The target is a phage protein from Betaproteobacteria, or possibly one domain of it. Its binding site centres on a strand, flanked by residues from both ends of the chain and a nearby helix.

Target sequence: MLITFHSKATAEVLMRTSDAAPLLQLIGKLDSDHIPEQGVFTPEQLPAAIAALEAAIARQSAPADDEDHPDKEPVHPVDREVSLQQRAYPLLDMMRQSLAARASLTWSVSRGW

Starting minibinder, 68 residues: SERLSEDEKEFVRDLIRVLRRYLRRPRGYVYFMLKGRPHWFESEDPREYRRGARRSIRYLRRLLRENQ

Folding the sequences together gives this model.
């Protein structure tokens, strides 16, 4: 299923619901793993939502270099996970612009259009 | 060719529907994620915007064909 985020401050952001759910959980907007069909971040809620995503990104990217990896296999394809920063960026950017414009950020879930 | 789950196929069908709507009414910046890869396009020039939307639609339709 598709989720669409709306704000008058930005263009729409489109995600798969399974990609959006972890982000909304980090922010504390979900009571369960189910995304409500509609939702809102008011301008008053945006600072805390932004801080929650930024904190989660910082935890993932905190480097203490104890990667004492003897070598990197020179020819093996590296499995590269998409970082939380990359996964969160579209929503985080939208929240920052919405806060700056004092605009609400809303979402709607598409159900088999 | 990438393999799509049934959930991803449903998402791709829905995404094509939305992008076709955007061909009629450009919305500035569009961003979406598929298979952990970001896709985006923007332009204040409506021709370039529509070109980005059409390119995305062609790519997404190709993915569906290759998976069914």
């Amino acid at each position: 299923m598709l989720i669409t985020f709306h704000s008058k401050a930005t263009a729409e952001v489109l995600m798969r619901t399974s990609d959006a759910a972890p982000l909304l959980q980090l922010i504390g907007k979900l009571d369960s793993d189910h995304i409500p069909e509609q939702g809102v971040f008011t301008p008053e809620q945006l600072p805390a939502a932004i801080a929650a995503l930024e904190a989660a990104i910082a935890r993932q990217s905190a480097p203490a270099d104890d990667e004492d990896h003897p070598d990197k296999e020179p020819v093996h394809p590296v499995d590269r996970e998409v970082s939380l920063q990359q996964r969160a960026y579209p929503l985080l950017d939208m929240m920052r612009q919405s806060l700056a414009a004092r605009a609400s950020l809303t979402w709607s879930v598409s159900r088999g259009w | 060719s990438e393999r799509l789950s049934e959930d991803e196929k449903e998402f791709v069908r829905d995404l094509i529907r939305v992008l076709r709507r955007y061909l009629r009414r450009p919305r500035g910046y569009v961003y979406f994620m598929l298979k952990g890869r970001p896709h985006w396009f923007e332009s204040e020039d409506p021709r370039e915007y529509r070109r980005g939307a059409r390119r995305s639609i062609r790519y997404l339709r190709r993915l569906l064909r290759e998976n069914q």

The binder's first helix lies against target Leu2, Leu14 and Met15, with polar contacts to target Glu12 and Arg16, while its first strand runs beside the target strand. All structures and binding effects here are computed, not measured. Each mutation is made in the current lead, the best binder so far.

## Asp14 to isoleucine

What's the verdict on p.Asp14Ile? Unfavourable, with weaker predicted binding. Binder Asp14, in the first helix, rests against target Leu2. Isoleucine might seem a natural partner for leucine, but the mutant cannot be placed reliably, leaving the cause unclear.

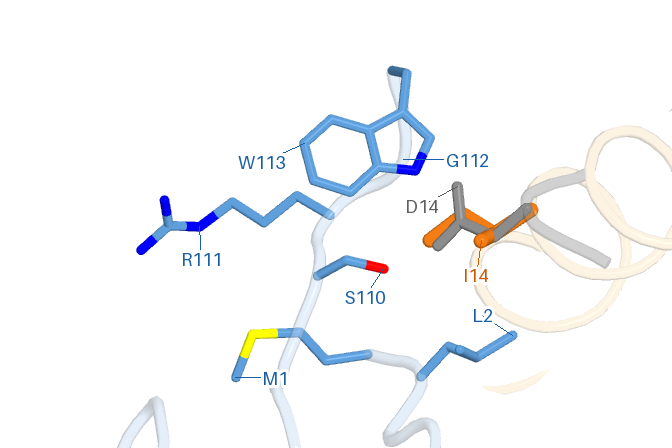
p.Asp14Ile, with the old side chain gray, the new one orange, and target Met1, Leu2 and Ser110 to Trp113 blue. These views use one predicted model apiece and draw its polar contacts as dashes; a bond that most other predictions lack is treated as absent in the text.

## Arg17 to proline

What's p.Arg17Pro likely to do to binding? Likely nothing, by prediction. This helix position loses its contact with target Trp113, and binder Asp14 and Leu15 leave target Leu2. Proline usually strains a helix but seems tolerated here. The current lead stays.

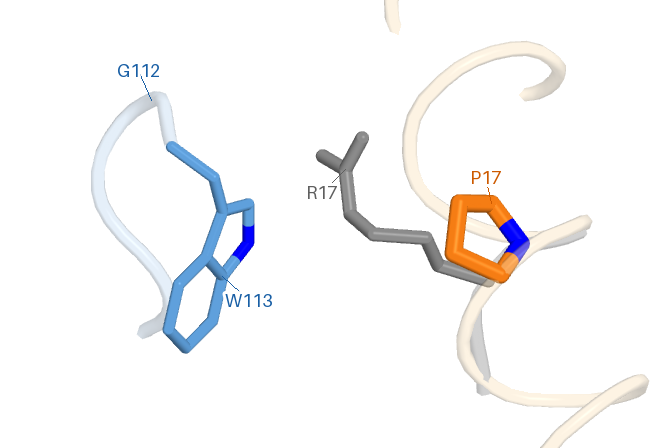
p.Arg17Pro beside target Gly112 and Trp113.

## Tyr22 to serine

If p.Tyr22Ser went into the binder, would the complex be more or less stable? Less stable, as modelled. Binder Tyr22 reaches from the helix to lie against target Glu12 and hydrogen-bond with it. Serine is probably too short to do either, and no dependable binding arrangement emerges.

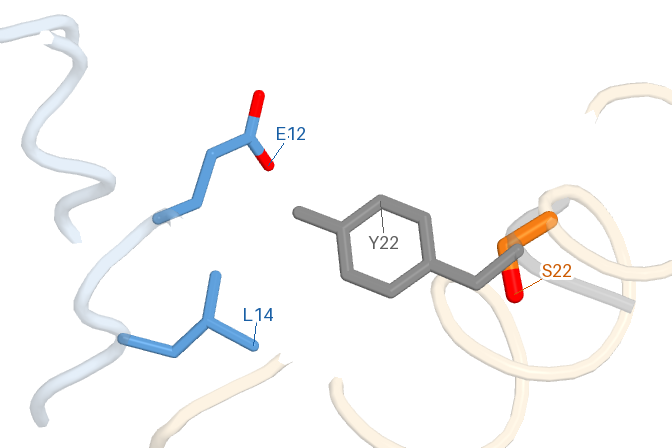
p.Tyr22Ser with target Glu12 and Leu14.

## Arg17 to valine

Can you tell me how binding shifts, if at all, with p.Arg17Val? It shows no real predicted shift. Valine keeps the contact with target Trp113, and packing changes elsewhere bring no net benefit. As with proline, arginine appears dispensable, and the mutation is not kept.

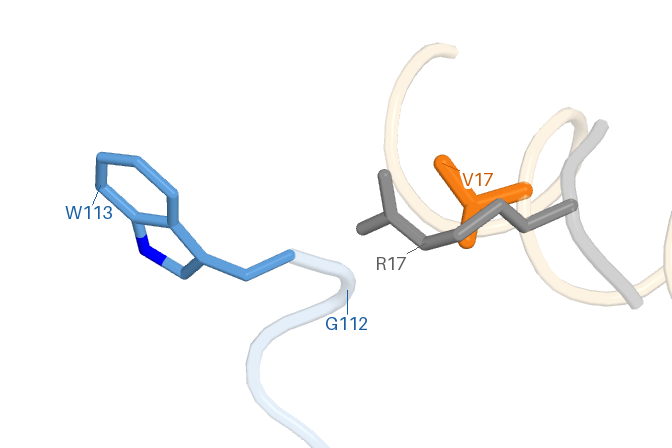
p.Arg17Val beside target Gly112 and Trp113.

## Phe11 to glutamine

What's the verdict on p.Phe11Gln? Unfavourable: predicted binding weakens. The ring of binder Phe11, on the helix, nestles among target Leu2, Met15 and Arg16. With glutamine the binder's placement becomes uncertain, suggesting that a flexible polar side chain cannot replace that broad hydrophobic face.

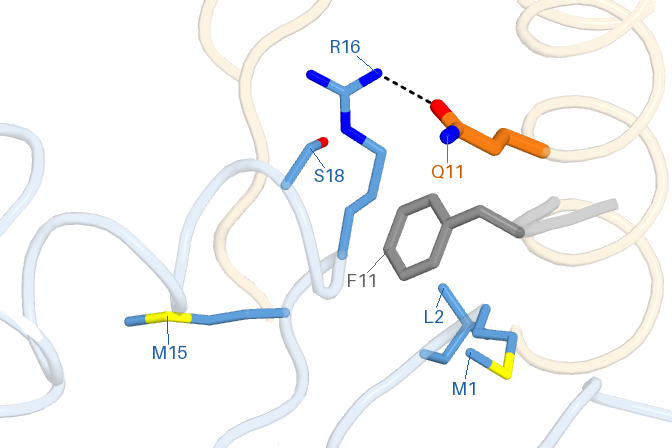
p.Phe11Gln among target Met1, Leu2, Met15, Arg16 and Ser18.

## Asp7 to glutamine

What's p.Asp7Gln likely to do to binding? It is expected to diminish it. Binder Asp7, early in the helix, forms a salt bridge with target Arg16. Neutral glutamine cannot supply that charge pairing, which may explain why the mutant finds no convincing fit.

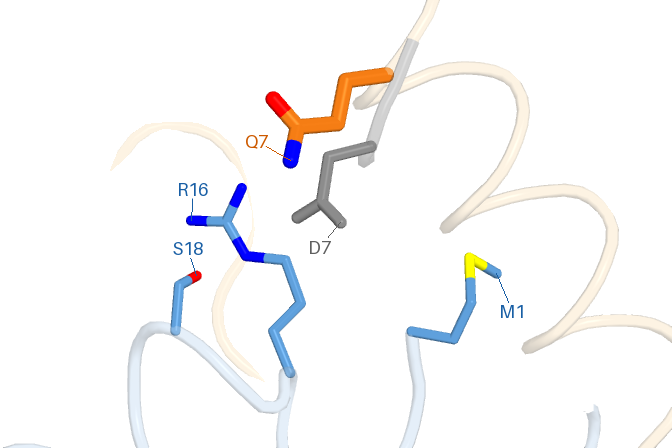
p.Asp7Gln near target Met1, Arg16 and Ser18.

## Leu15 to proline

Would p.Leu15Pro make the complex more or less stable? Less stable, in the prediction. Binder Leu15 sits against target Leu2 and Leu14, whereas the mutant has no trustworthy docked position. Proline probably both removes hydrophobic bulk and distorts the middle of the helix.

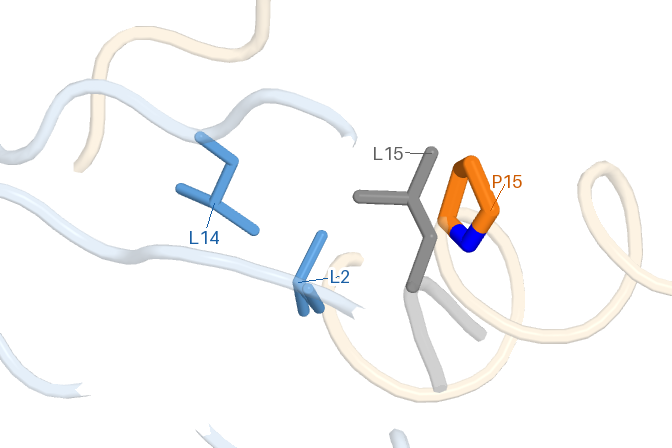
p.Leu15Pro with target Leu2 and Leu14.

## Tyr31 to phenylalanine

How does binding shift, if at all, with p.Tyr31Phe? Computed binding holds about level. Both rings reach from the binder's first strand to target Pro90, so the hydroxyl seems unnecessary. The backbone hydrogen bond to target Leu14 drops out, as do contacts including binder Asp7's salt bridge, and why this costs so little is unclear. The current lead stands.

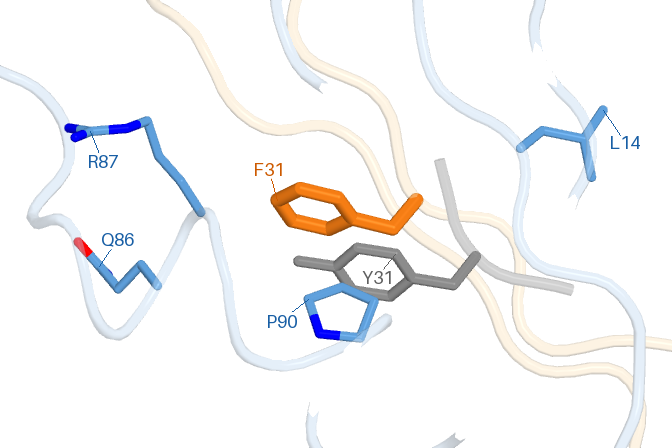
p.Tyr31Phe with target Leu14, Gln86, Arg87 and Pro90.

## Tyr49 to phenylalanine

What's the verdict on p.Tyr49Phe? Neutral, with predicted binding essentially unchanged. Neither residue at this position in the binder's second helix makes lasting contact with the target, so the hydroxyl probably matters little. The mutant is set aside.

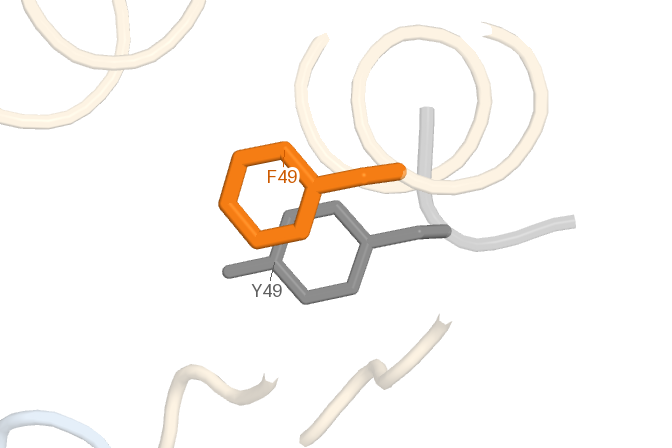
p.Tyr49Phe, with no target residue close enough to draw.

## Arg27 to serine

What's p.Arg27Ser likely to do to binding? Likely nothing, as modelled. Binder Arg27, in a loop, forms a salt bridge with target Glu12, while serine only grazes target Ala11 and Glu12. That bridge appears expendable. The starting design remains the current lead.

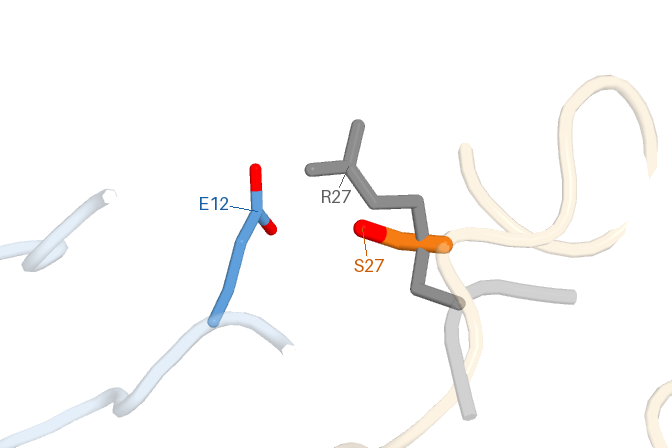
p.Arg27Ser beside target Glu12.

## Phe11 to tyrosine

If p.Phe11Tyr went in, would the complex be more or less stable? More stable, by prediction, and this becomes the current lead. Tyrosine keeps the ring against target Leu2, Met15 and Arg16 and adds a hydrogen bond to the backbone of target Leu14. Binder Met33 also gains a backbone bond to that leucine and packs against target Met15 and Arg87. Unlike glutamine, tyrosine seems to add a polar anchor without sacrificing packing.

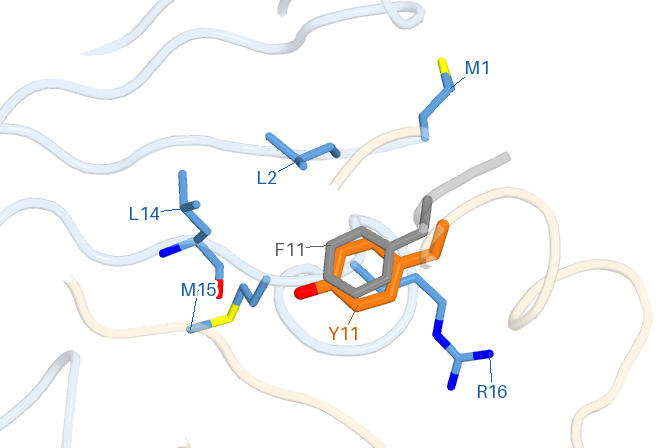
p.Phe11Tyr among target Met1, Leu2, Leu14, Met15 and Arg16.

## Phe32 to lysine

Could you tell me how binding shifts, if at all, with p.Phe32Lys? Predicted binding shifts sharply downward. Binder Phe32, in the first strand, leans on target Leu14, and the lysine mutant cannot be positioned with confidence. A charge probably suits this hydrophobic spot poorly.

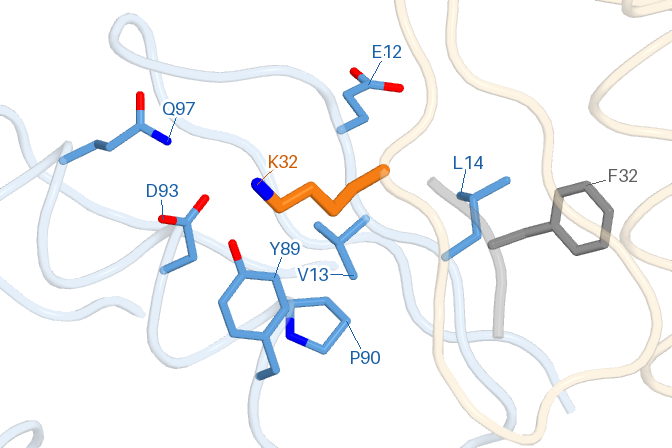
p.Phe32Lys laid onto the earlier design's pose, with target residues including Glu12, Val13, Leu14 and Pro90.

## Leu19 to phenylalanine

What's the verdict on p.Leu19Phe? Favourable: predicted binding improves, and the mutation is kept. Leucine at this helix position has no steady target contact, and phenylalanine only brushes target Leu14. Elsewhere, binder Asp14, Arg21 and Tyr29 gain hydrogen bonds to the backbones of target Met1, Trp113 and Glu12, respectively, though binder Val30 and Met33 lose some packing. The larger ring may act indirectly, adjusting how helix and strand sit.

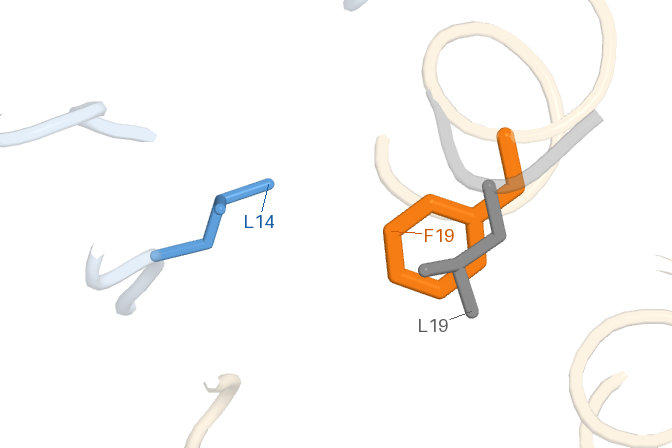
p.Leu19Phe near target Leu14.

## Lys35 to serine

What's p.Lys35Ser likely to do to binding? Likely diminish it, according to the prediction. Binder Lys35, in a loop, just reaches target Val82, and serine has no lasting contact. Binder Tyr11 and Asp14 also lose their hydrogen bonds to the target backbone, so the cost may arise away from the loop.

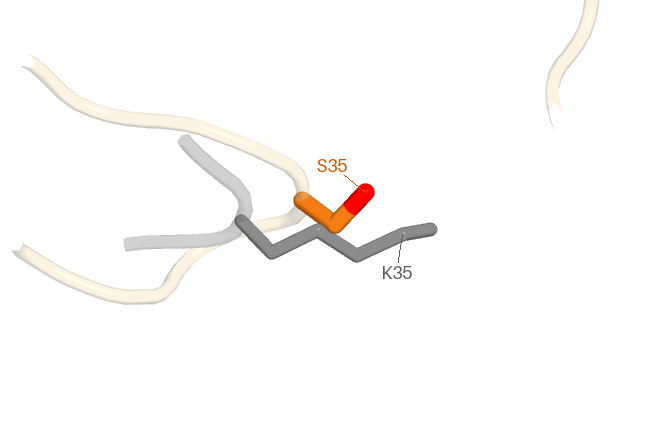
p.Lys35Ser, with no target residue near enough to show.

## Ser5 to glutamine

With p.Ser5Gln, would the complex be more or less stable? About equally stable, as computed. Binder Ser5, in the loop before the first helix, skims target Arg16. Glutamine loses that apparently unimportant touch, and the current lead is unchanged.

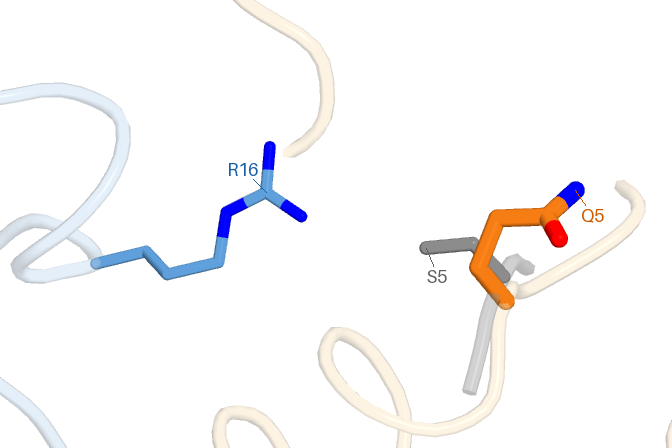
p.Ser5Gln near target Arg16.

## Tyr31 to isoleucine

How does binding shift, if at all, with p.Tyr31Ile? It shifts upward in the prediction, giving a new current lead. Binder Tyr31 by now has backbone hydrogen bonds to target Glu12 and Leu14 and lies against target Val13 and Pro90. Isoleucine keeps the bonds and the Val13 contact, trading Pro90 for target Ala11. Its branched shape favours strands, which may explain a gain that phenylalanine does not bring, even as binder Arg21 loses its bond to target Trp113 and binder Phe32 eases off target Leu14.

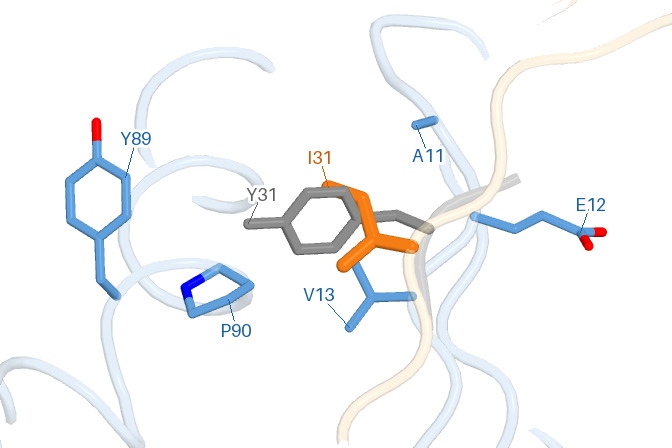
p.Tyr31Ile with target Ala11, Glu12, Val13, Tyr89 and Pro90.

## Phe32 to tryptophan

What's the verdict on p.Phe32Trp? Favourable, with stronger modelled binding, so it joins the current lead. Both rings make only glancing contact with target Leu14. Binder Arg25 gains a salt bridge to target Glu12, while binder Arg17 leaves target Trp113. Direct contacts do not explain the gain, but together with the lysine result it suggests a preference for aromatic bulk.

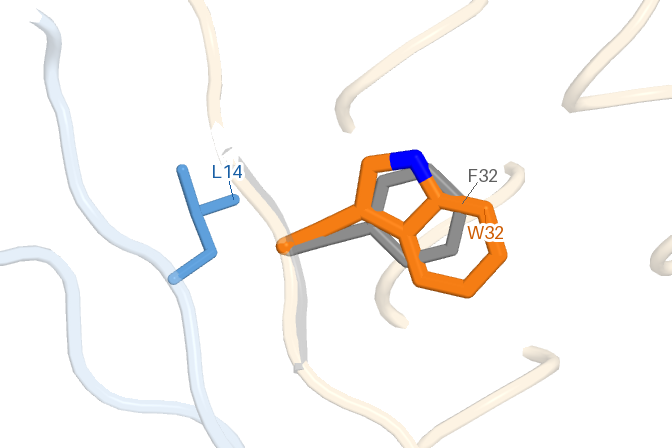
p.Phe32Trp beside target Leu14.

## Asp7 to lysine

What's p.Asp7Lys likely to do to binding? It is predicted to diminish it greatly. Binder Asp7 now pairs with target Arg16 and hydrogen-bonds to target Ser18. Lysine loses both interactions and scarcely meets the arginine, while binder Asp14 and Arg21 lose hydrogen bonds too. Charge repulsion is a plausible cause, and the glutamine result also points to a need for negative charge here.

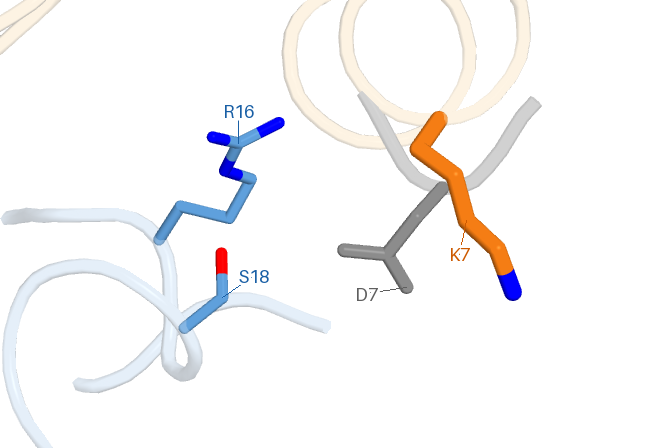
p.Asp7Lys with target Arg16 and Ser18.

## The best design

Which design comes out on top? It carries p.Phe11Tyr + p.Leu19Phe + p.Tyr31Ile + p.Phe32Trp, with a confidently modelled interface and far better predicted binding than the start.

Its sequence: SERLSEDEKEYVRDLIRVFRRYLRRPRGYVIWMLKGRPHWFESEDPREYRRGARRSIRYLRRLLRENQ

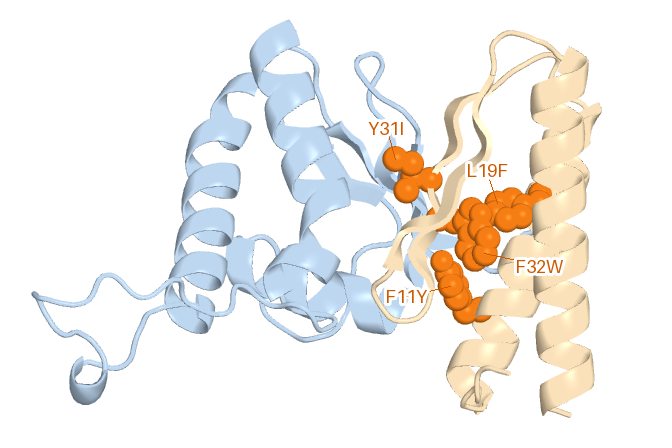
The whole final complex, with the target pale blue, the binder pale orange and side chains that differ from the start as orange spheres.

## What the target wants

What should a binder offer? The predictions favour a helix and a strand working together. On the binder's helix, they favour an acid at position 7 for target Arg16, and tyrosine at 11 to cover target Leu2 and Met15 while bonding to the backbone of target Leu14. They also favour keeping binder Asp14 by target Met1, binder Leu15 on the target leucines, and binder Tyr22 at target Glu12.

Along the binder's strand, positions 29, 31 and 33 pair with the target backbone, and isoleucine at 31 suits target Ala11 and Val13. Large aromatics at binder positions 19 and 32 help predicted binding, probably indirectly.

What is best avoided? In the binder, the predictions disfavour lysine at 7 or 32 most strongly, followed by glutamine at 7 or 11, isoleucine at 14, proline at 15, and serine at 22 or 35. Positions 5, 17, 27 and 49 tolerate the replacements tried.